Client: The surface this nanobody covers is a face of strands and bordering loops on a SLAP domain-containing protein from Bacilli. Here are the two chains, each numbered straight along its length, not by an antibody scheme.
Target: MTQTLQFEAAWDKTIANKDREKIKQEFIRVKENLSKEEKIQFTTLGHAINHKGELLVTVLVHNTSNSDFTFHHDTIQYHANGELIAGHIFTIPRLVIEKETSIPWTFIFPKQQILKKEIPSNGVILINKTSISGGFPSSTTDR
Starting nanobody: EVQLVESGGGLVQAGGSLRLSCVASGIGARLKLMAWYRQPPGNERDWVATIYAPQKVYADSVKGRFTVSRDNAKNTLYLQMNSLEPEDTATYYCWDTLRKIWGQGTLVTVSS

The two are predicted to dock like this:
Amino acid sequence: MTQTLQFEAAWDKTIANKDREKIKQEFIRVKENLSKEEKIQFTTLGHAINHKGELLVTVLVHNTSNSDFTFHHDTIQYHANGELIAGHIFTIPRLVIEKETSIPWTFIFPKQQILKKEIPSNGVILINKTSISGGFPSSTTDR
Amino acid sequence: EVQLVESGGGLVQAGGSLRLSCVASGIGARLKLMAWYRQPPGNERDWVATIYAPQKVYADSVKGRFTVSRDNAKNTLYLQMNSLEPEDTATYYCWDTLRKIWGQGTLVTVSS
């Protein structure tokens, strides 16, 4: 596998060196075990709630395919403890993930899309390519 | 329709090991977001582990002792349980989170 790690330009400018090294170590830890059957895979790095009550979920996004990937009407769900915690439809035209490239990214789930009061730290992100109205509102977001 | 069937449960002494299997069958039975739960006698069903490759996450009570994995060619989910304790005694269930389907369960009894 020839997977590489990149940082989106704004991330690259602002990320603290400690955080950059942590992400790099996590990428090295997981890159050899990425699935060959999935085009897009995720490794959860952490989550937070901002002052607006939005759920921020930071991940490594792994494009393990032979083509560039962009989020377009993709349903992203955050699951923890076997339960759906939040879901939202993302279209992120500025983020192009090159073939065989992993990149850190933060998904921002609007407050009203959060289905549980408590947010466990052991969640996973999944992508579902079902229809546009898979039960969640959509938006275009930088994050 | 997809069906989940667990196996591999049994009686084991504390400190022992077991490997549970959950076989998915039926049209479109590809495993995606899968989990293991357990229900101790007389108690509620508790989450144990979740796998959505490469992501694997575990309840604190089983970290370092249990490993979830899957074999895509066999549509089989596994739970390797090491260093078993009497508190691990429960019926173990396979859960397909996206399809919302439970398996029938397999009983694990850990004697002291």
What does the nanobody meet there?

Consultant: A greasy strip with polar and charged edges. Structures and binding outcomes here are all computed; nothing is measured at the bench. In the starting model, the binder's Tyr52 packs on the target's Ile125 and Leu126, and Leu33 lies against His79. Pro54 rests on Leu34, Gln41 and Phe42. The side chain of Gln55 hydrogen-bonds the backbone of Phe42 and Ile125, while Arg30 forms salt bridges with the acids Glu37 and Glu38.

Client: The first candidate carries one mutation, threonine 97 to tyrosine, in CDR3. What happens?

Consultant: It is predicted to impair binding, so the starting design remains the incumbent. Thr97 only grazes the target's His79 and Gly82. With tyrosine the model finds no placement it trusts, so there are no new contacts to read. Tyrosine is much bulkier, and perhaps this version of the interface has no room for it.

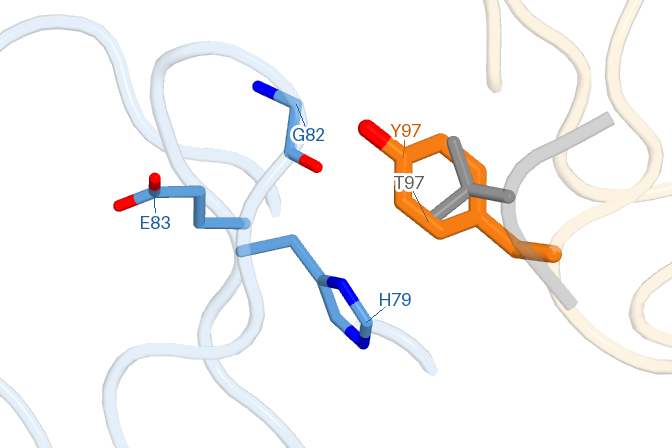
Threonine 97 to tyrosine, in orange over the old side chain in gray, with the target's His79, Gly82 and Glu83 in blue. Each close-up shows one of several predicted models, with close polar atoms joined by dashes; some don't hold up in repeat predictions, and the text doesn't count them.

Client: Next, proline 54 to serine, in CDR2, on the same incumbent.

Consultant: This mutation is predicted to improve binding, and the candidate becomes the incumbent. Pro54 packs on the target's Leu34, Gln41 and Phe42. Ser54 keeps Leu34, gives up Phe42 and hydrogen-bonds Gln41. Next door, the binder's Ala53 now packs on Glu38. A likely reason is that a small polar side chain suits Gln41 better than proline, which has no polar group to offer it.

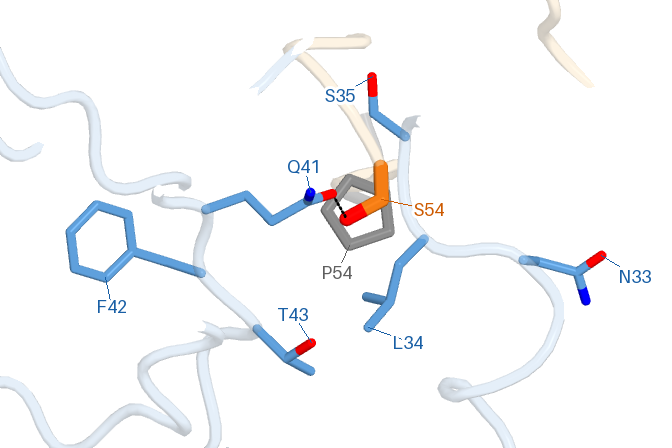
Proline 54 to serine, beside the target's Leu34, Gln41 and Phe42.

Client: What if serine 54 becomes asparagine, together with leucine 98 to valine in CDR3?

Consultant: The pair is predicted to impair binding, and the incumbent stands. Asn54 still packs on the target's Leu34, but it exchanges the Gln41 hydrogen bond for bonds to Thr43 and the backbone of Phe42. Residue 98 merely brushes Leu126 in either form. On paper the new contacts look no poorer, so they don't explain the result, and the two mutations can't be separated.

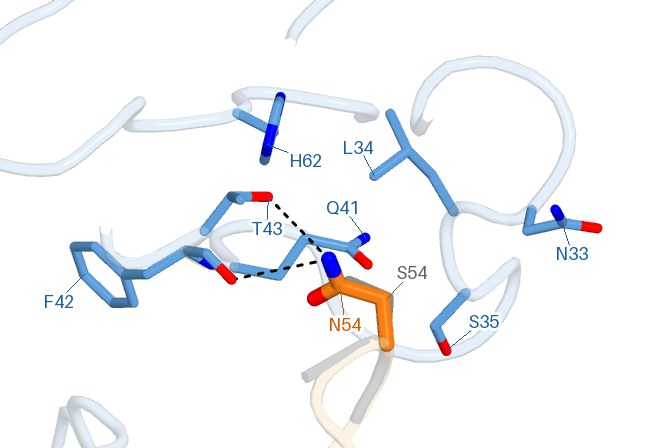
Serine 54 to asparagine, among the target's Leu34, Gln41, Phe42 and Thr43.

Client: Now a charge reversal in CDR1: lysine 32 to aspartate, alone.

Consultant: Binding is predicted to improve, and Asp32 is carried forward in the new incumbent. Lys32 has no steady contact with the target, whereas Asp32 forms a salt bridge with the target's Lys129. Opposite charges attract, which probably accounts for the gain. Elsewhere, the binder's Gln55 picks up packing on Ile125, and Asn72 loses its packing on Glu37.

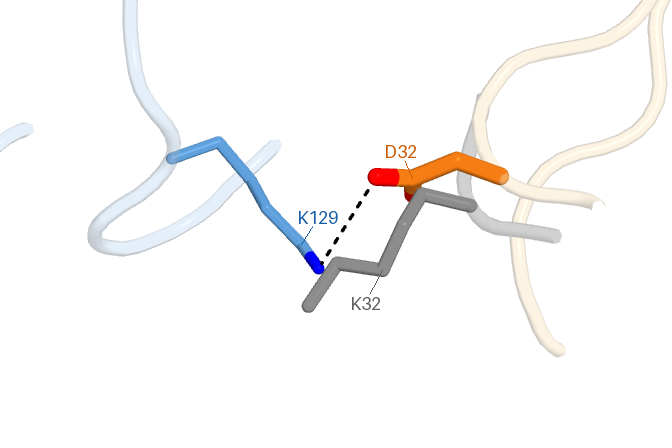
Lysine 32 to aspartate, facing the target's Lys129.

Client: The next candidate changes four residues: aspartate 32 to glutamate, tyrosine 52 to serine, threonine 97 to valine and leucine 98 to phenylalanine.

Consultant: Together they are predicted to impair binding severely, so the incumbent is unchanged. It has Asp32 bridged to the target's Lys129, Tyr52 packed on Leu126 and Lys129, Thr97 against Gly82, and Leu98 just touching Leu126 and Thr130. The model can't place the variant with confidence. Swapping Tyr52 for serine removes a large aromatic surface, which may matter, but nothing here singles out one of the four.

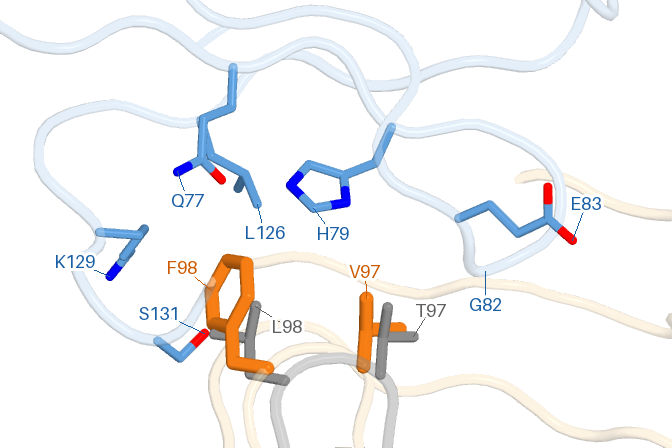
Leucine 98 to phenylalanine and threonine 97 to valine, near the target's His79, Gly82, Leu126 and Lys129.

Client: And arginine 30 to lysine with alanine 53 to serine?

Consultant: That candidate is predicted to improve binding and becomes the incumbent. The contacts don't say why. By this stage Arg30 has lost its steady hold on the target, and Lys30 has none either. Ala53 lightly touches the target's Ser35 and Glu38; Ser53 does the same and reaches Gln41 just as lightly. Neither mutation can claim the gain.

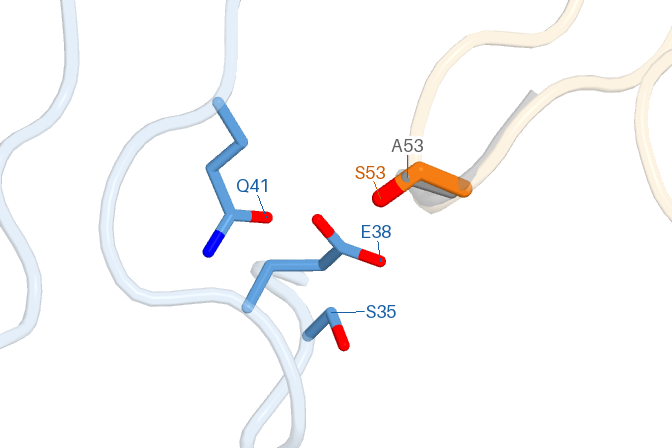
Alanine 53 to serine, near the target's Ser35, Glu38 and Gln41.

Client: Staying in CDR2, consider tyrosine 52 to phenylalanine plus glutamine 55 to glutamate.

Consultant: Binding is predicted to suffer badly, and the incumbent holds. Its Tyr52 packs on the target's Leu126 and Lys129. Its Gln55 packs on Phe42, Val124 and Ile125, with its side chain hydrogen-bonded to the backbone of Ile125. No reliable placement emerges for the variant. Putting a negative charge among those greasy residues is a plausible cost, but the lost tyrosine hydroxyl could also contribute.

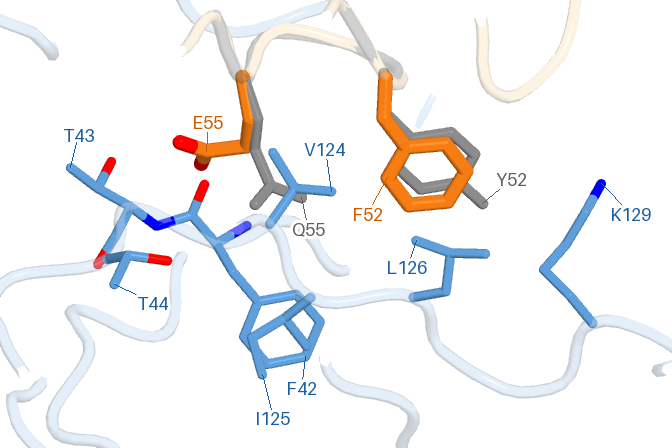
Tyrosine 52 to phenylalanine and glutamine 55 to glutamate, laid onto the earlier design's pose, with the target's Phe42, Val124, Ile125, Leu126 and Lys129.

Client: Then leucine 33 to phenylalanine, in CDR1, with serine 53 to alanine.

Consultant: A large predicted loss of binding, so the incumbent stays. Leu33 packs on the target's His79 and Leu126, while Ser53 makes only light contacts. The variant has no trustworthy pose. Phenylalanine may be too big for the spot, and alanine 53 has already sat in earlier incumbents, but this candidate doesn't test the two apart.

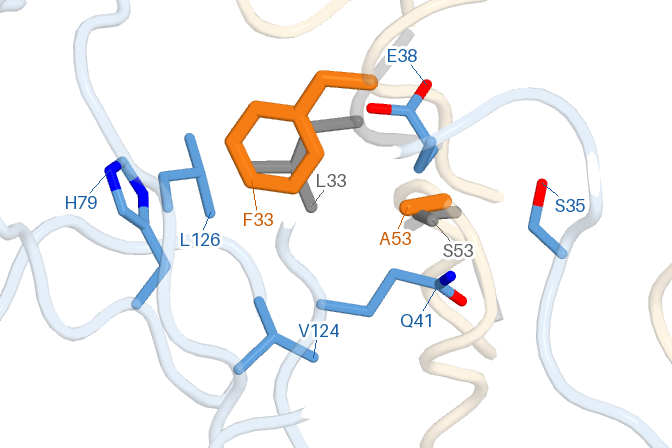
Leucine 33 to phenylalanine and serine 53 to alanine, with the target's His79, Leu126, Glu38 and Gln41.

Client: Another group of four: leucine 33 to valine, serine 53 to alanine, tyrosine 58 to phenylalanine and threonine 97 to tyrosine.

Consultant: The group is predicted to improve binding, and all four mutations enter the incumbent. Val33 keeps the target's Leu126 but lets go of His79, which Tyr97 now covers along with Ile132; Thr97 had packed on Gly82. Ala53 packs on Glu38. Residue 58 still hydrogen-bonds Asn122 through its own backbone, so losing the tyrosine hydroxyl leaves that bond in place. There are costs: Tyr37 loses its hydrogen bond to the backbone of Asn81, and Asp32 now sits near the like-charged Glu38.

Client: Yet tyrosine 97 does poorly by itself earlier.

Consultant: It does, on a different background. Perhaps the smaller valine 33 helps make room for the ring, but no candidate isolates that.

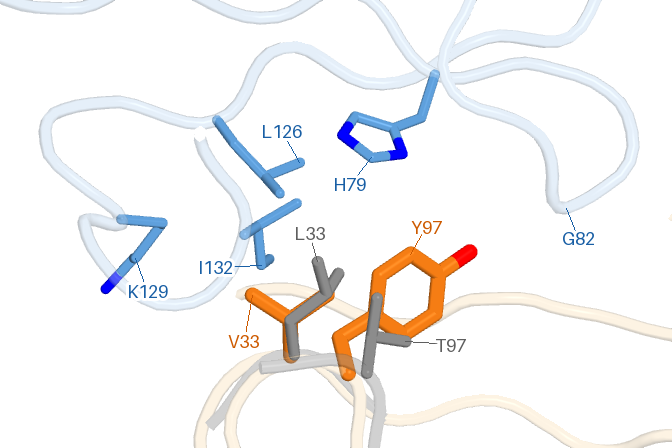
Threonine 97 to tyrosine and leucine 33 to valine, with the old binder laid onto the new pose, around the target's His79, Leu126 and Ile132.

Client: Now a single mutation, tyrosine 52 to tryptophan.

Consultant: It is predicted to impair binding heavily, and the incumbent remains. Tyr52 packs on the target's Ile125, Leu126 and Lys129. Tryptophan is aromatic too, yet the model gives it no confident placement. Its larger ring system may simply not fit where tyrosine does.

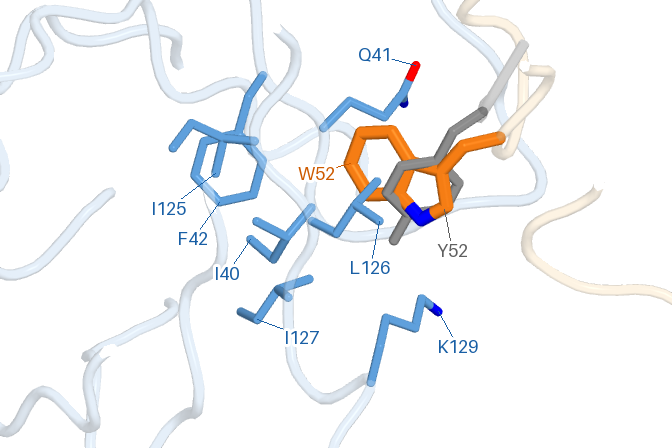
Tyrosine 52 to tryptophan, over the target's Ile125, Leu126 and Lys129.

Client: And valine 33 to isoleucine, also alone?

Consultant: Binding is predicted to be impaired, though not drastically, and valine stays in the incumbent. Both side chains pack on the target's Leu126, and the binder's Thr50 even gains packing on Val124. The contacts therefore leave the loss unexplained; the extra bulk of isoleucine is only a possible cause.

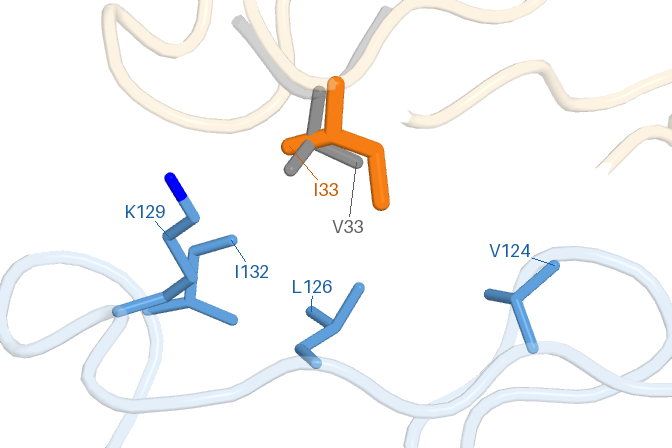
Valine 33 to isoleucine, near the target's Val124, Leu126, Lys129 and Ile132.

Client: Tyrosine 52 to threonine comes next, paired with alanine 53 to proline.

Consultant: The prediction is a severe loss, with no change of incumbent. Thr52 packs on the target's Val124 in place of Ile125, Leu126 and Lys129. Pro53 moves from Glu38 to Ser35 and Gln41, and the whole pose shifts. Ser54 loses Leu34 and its Gln41 bond, though it gains one to the backbone of Phe42. Threonine's smaller surface probably anchors less well, but the proline may share the blame.

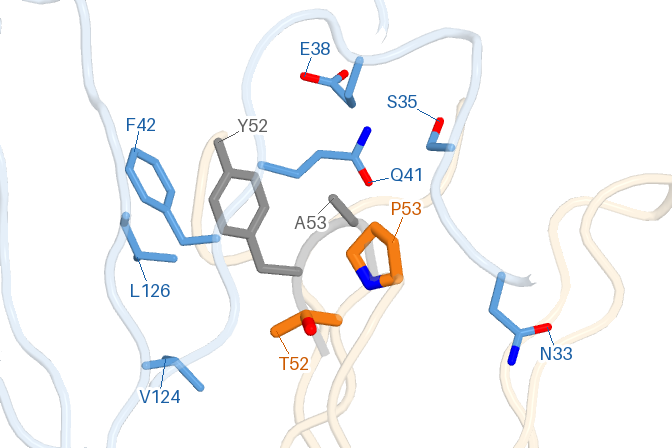
Tyrosine 52 to threonine and alanine 53 to proline, with the target's Glu38, Gln41, Val124 and Leu126.

Client: What about tyrosine 52 to alanine with tyrosine 97 to glutamate?

Consultant: Here too binding is predicted to be greatly impaired, and the incumbent is kept. Ala52 barely reaches the target's Val124 and Leu126. Glu97 hydrogen-bonds His79 and packs on it and Gly82, but loses Ile132. The shrunken contact at 52 is a reasonable suspect, although the two mutations arrive together.

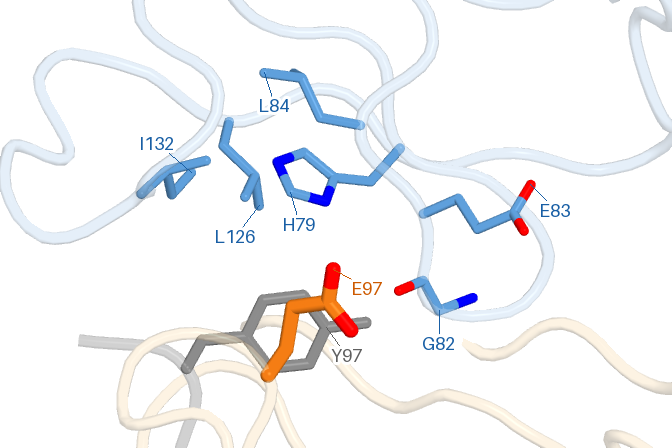
Tyrosine 97 to glutamate, near the target's His79, Gly82 and Ile132.

Client: Aspartate 32 to glutamine, on its own?

Consultant: This single mutation is predicted to impair binding strongly, leaving the incumbent in place. Asp32 has a salt bridge with the target's Lys129, despite lying close to Glu38. Gln32 only skims both residues. Glutamine is uncharged, so the lost attraction to Lys129 likely outweighs any relief from Glu38.

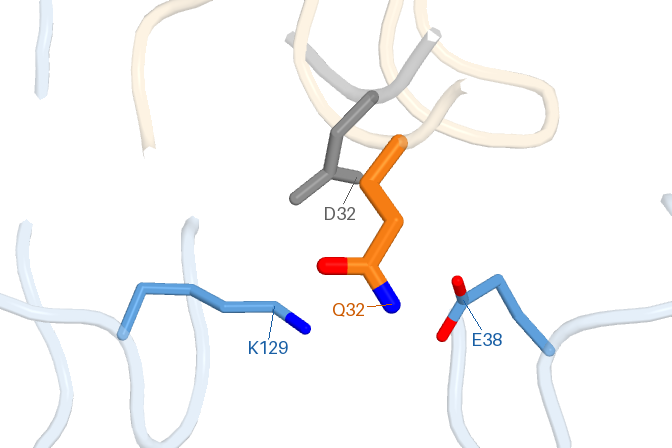
Aspartate 32 to glutamine, between the target's Glu38 and Lys129.

Client: Finally, leucine 31 to isoleucine together with leucine 98 to glutamate.

Consultant: The two are predicted to improve binding, and the candidate becomes the incumbent. Residue 31 has no steady contact before or after. Leu98 packs on the target's Lys129 and Ile132; Glu98 keeps Ile132 and hydrogen-bonds Ser131. A polar side chain plausibly suits that serine, though the pair isn't split.

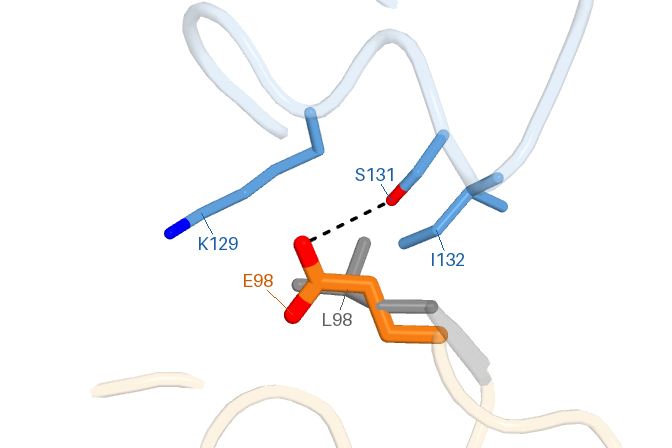
Leucine 98 to glutamate, by the target's Lys129, Ser131 and Ile132.

Client: So where does the series end?

Consultant: With that incumbent, the best design overall, predicted to bind far better than the start.
Final nanobody: EVQLVESGGGLVQAGGSLRLSCVASGIGAKIDVMAWYRQPPGNERDWVATIYASQKVFADSVKGRFTVSRDNAKNTLYLQMNSLEPEDTATYYCWDYERKIWGQGTLVTVSS

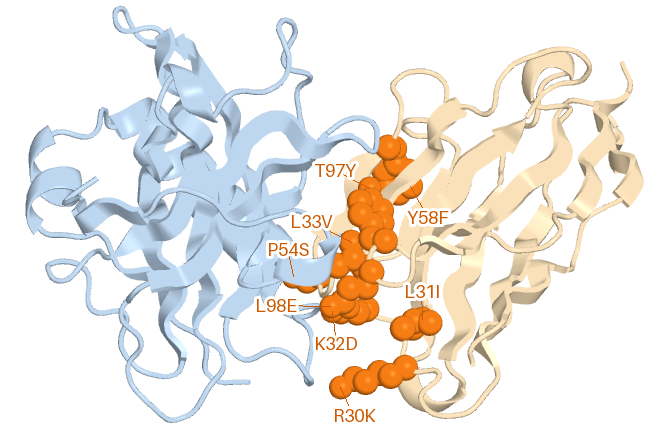
The whole final complex, target in pale blue and nanobody in pale orange, with side chains that differ from the start as orange spheres.

Client: What does this target want from a binder?

Consultant: The predictions favor a tyrosine at 52, over Ile125, Leu126 and Lys129. Every candidate that replaces it falls far behind, though only tryptophan is tried alone. At 32 they favor aspartate for Lys129: lysine and glutamine each do worse in single swaps, while glutamate appears only in a failing group. Position 33 seems to want a modest greasy side chain such as valine against Leu126; isoleucine is worse alone, and phenylalanine fails in company.

At 54, small, polar serine beats proline directly, and asparagine loses alongside another change. Gln55 looks worth keeping for Ile125's backbone and the greasy residues around it, though glutamate is tested only with a change at 52. Small residues serve at 53, while proline there is doubtful. In CDR3, tyrosine 97 over His79 and Ile132 and glutamate 98 beside Ser131 belong to improved combinations, but tyrosine 97 depends on its surroundings. What to avoid, then, is losing the charge at 32, resizing the ring at 52, or adding bulk at 33. Whether any of these designs truly binds remains unknown.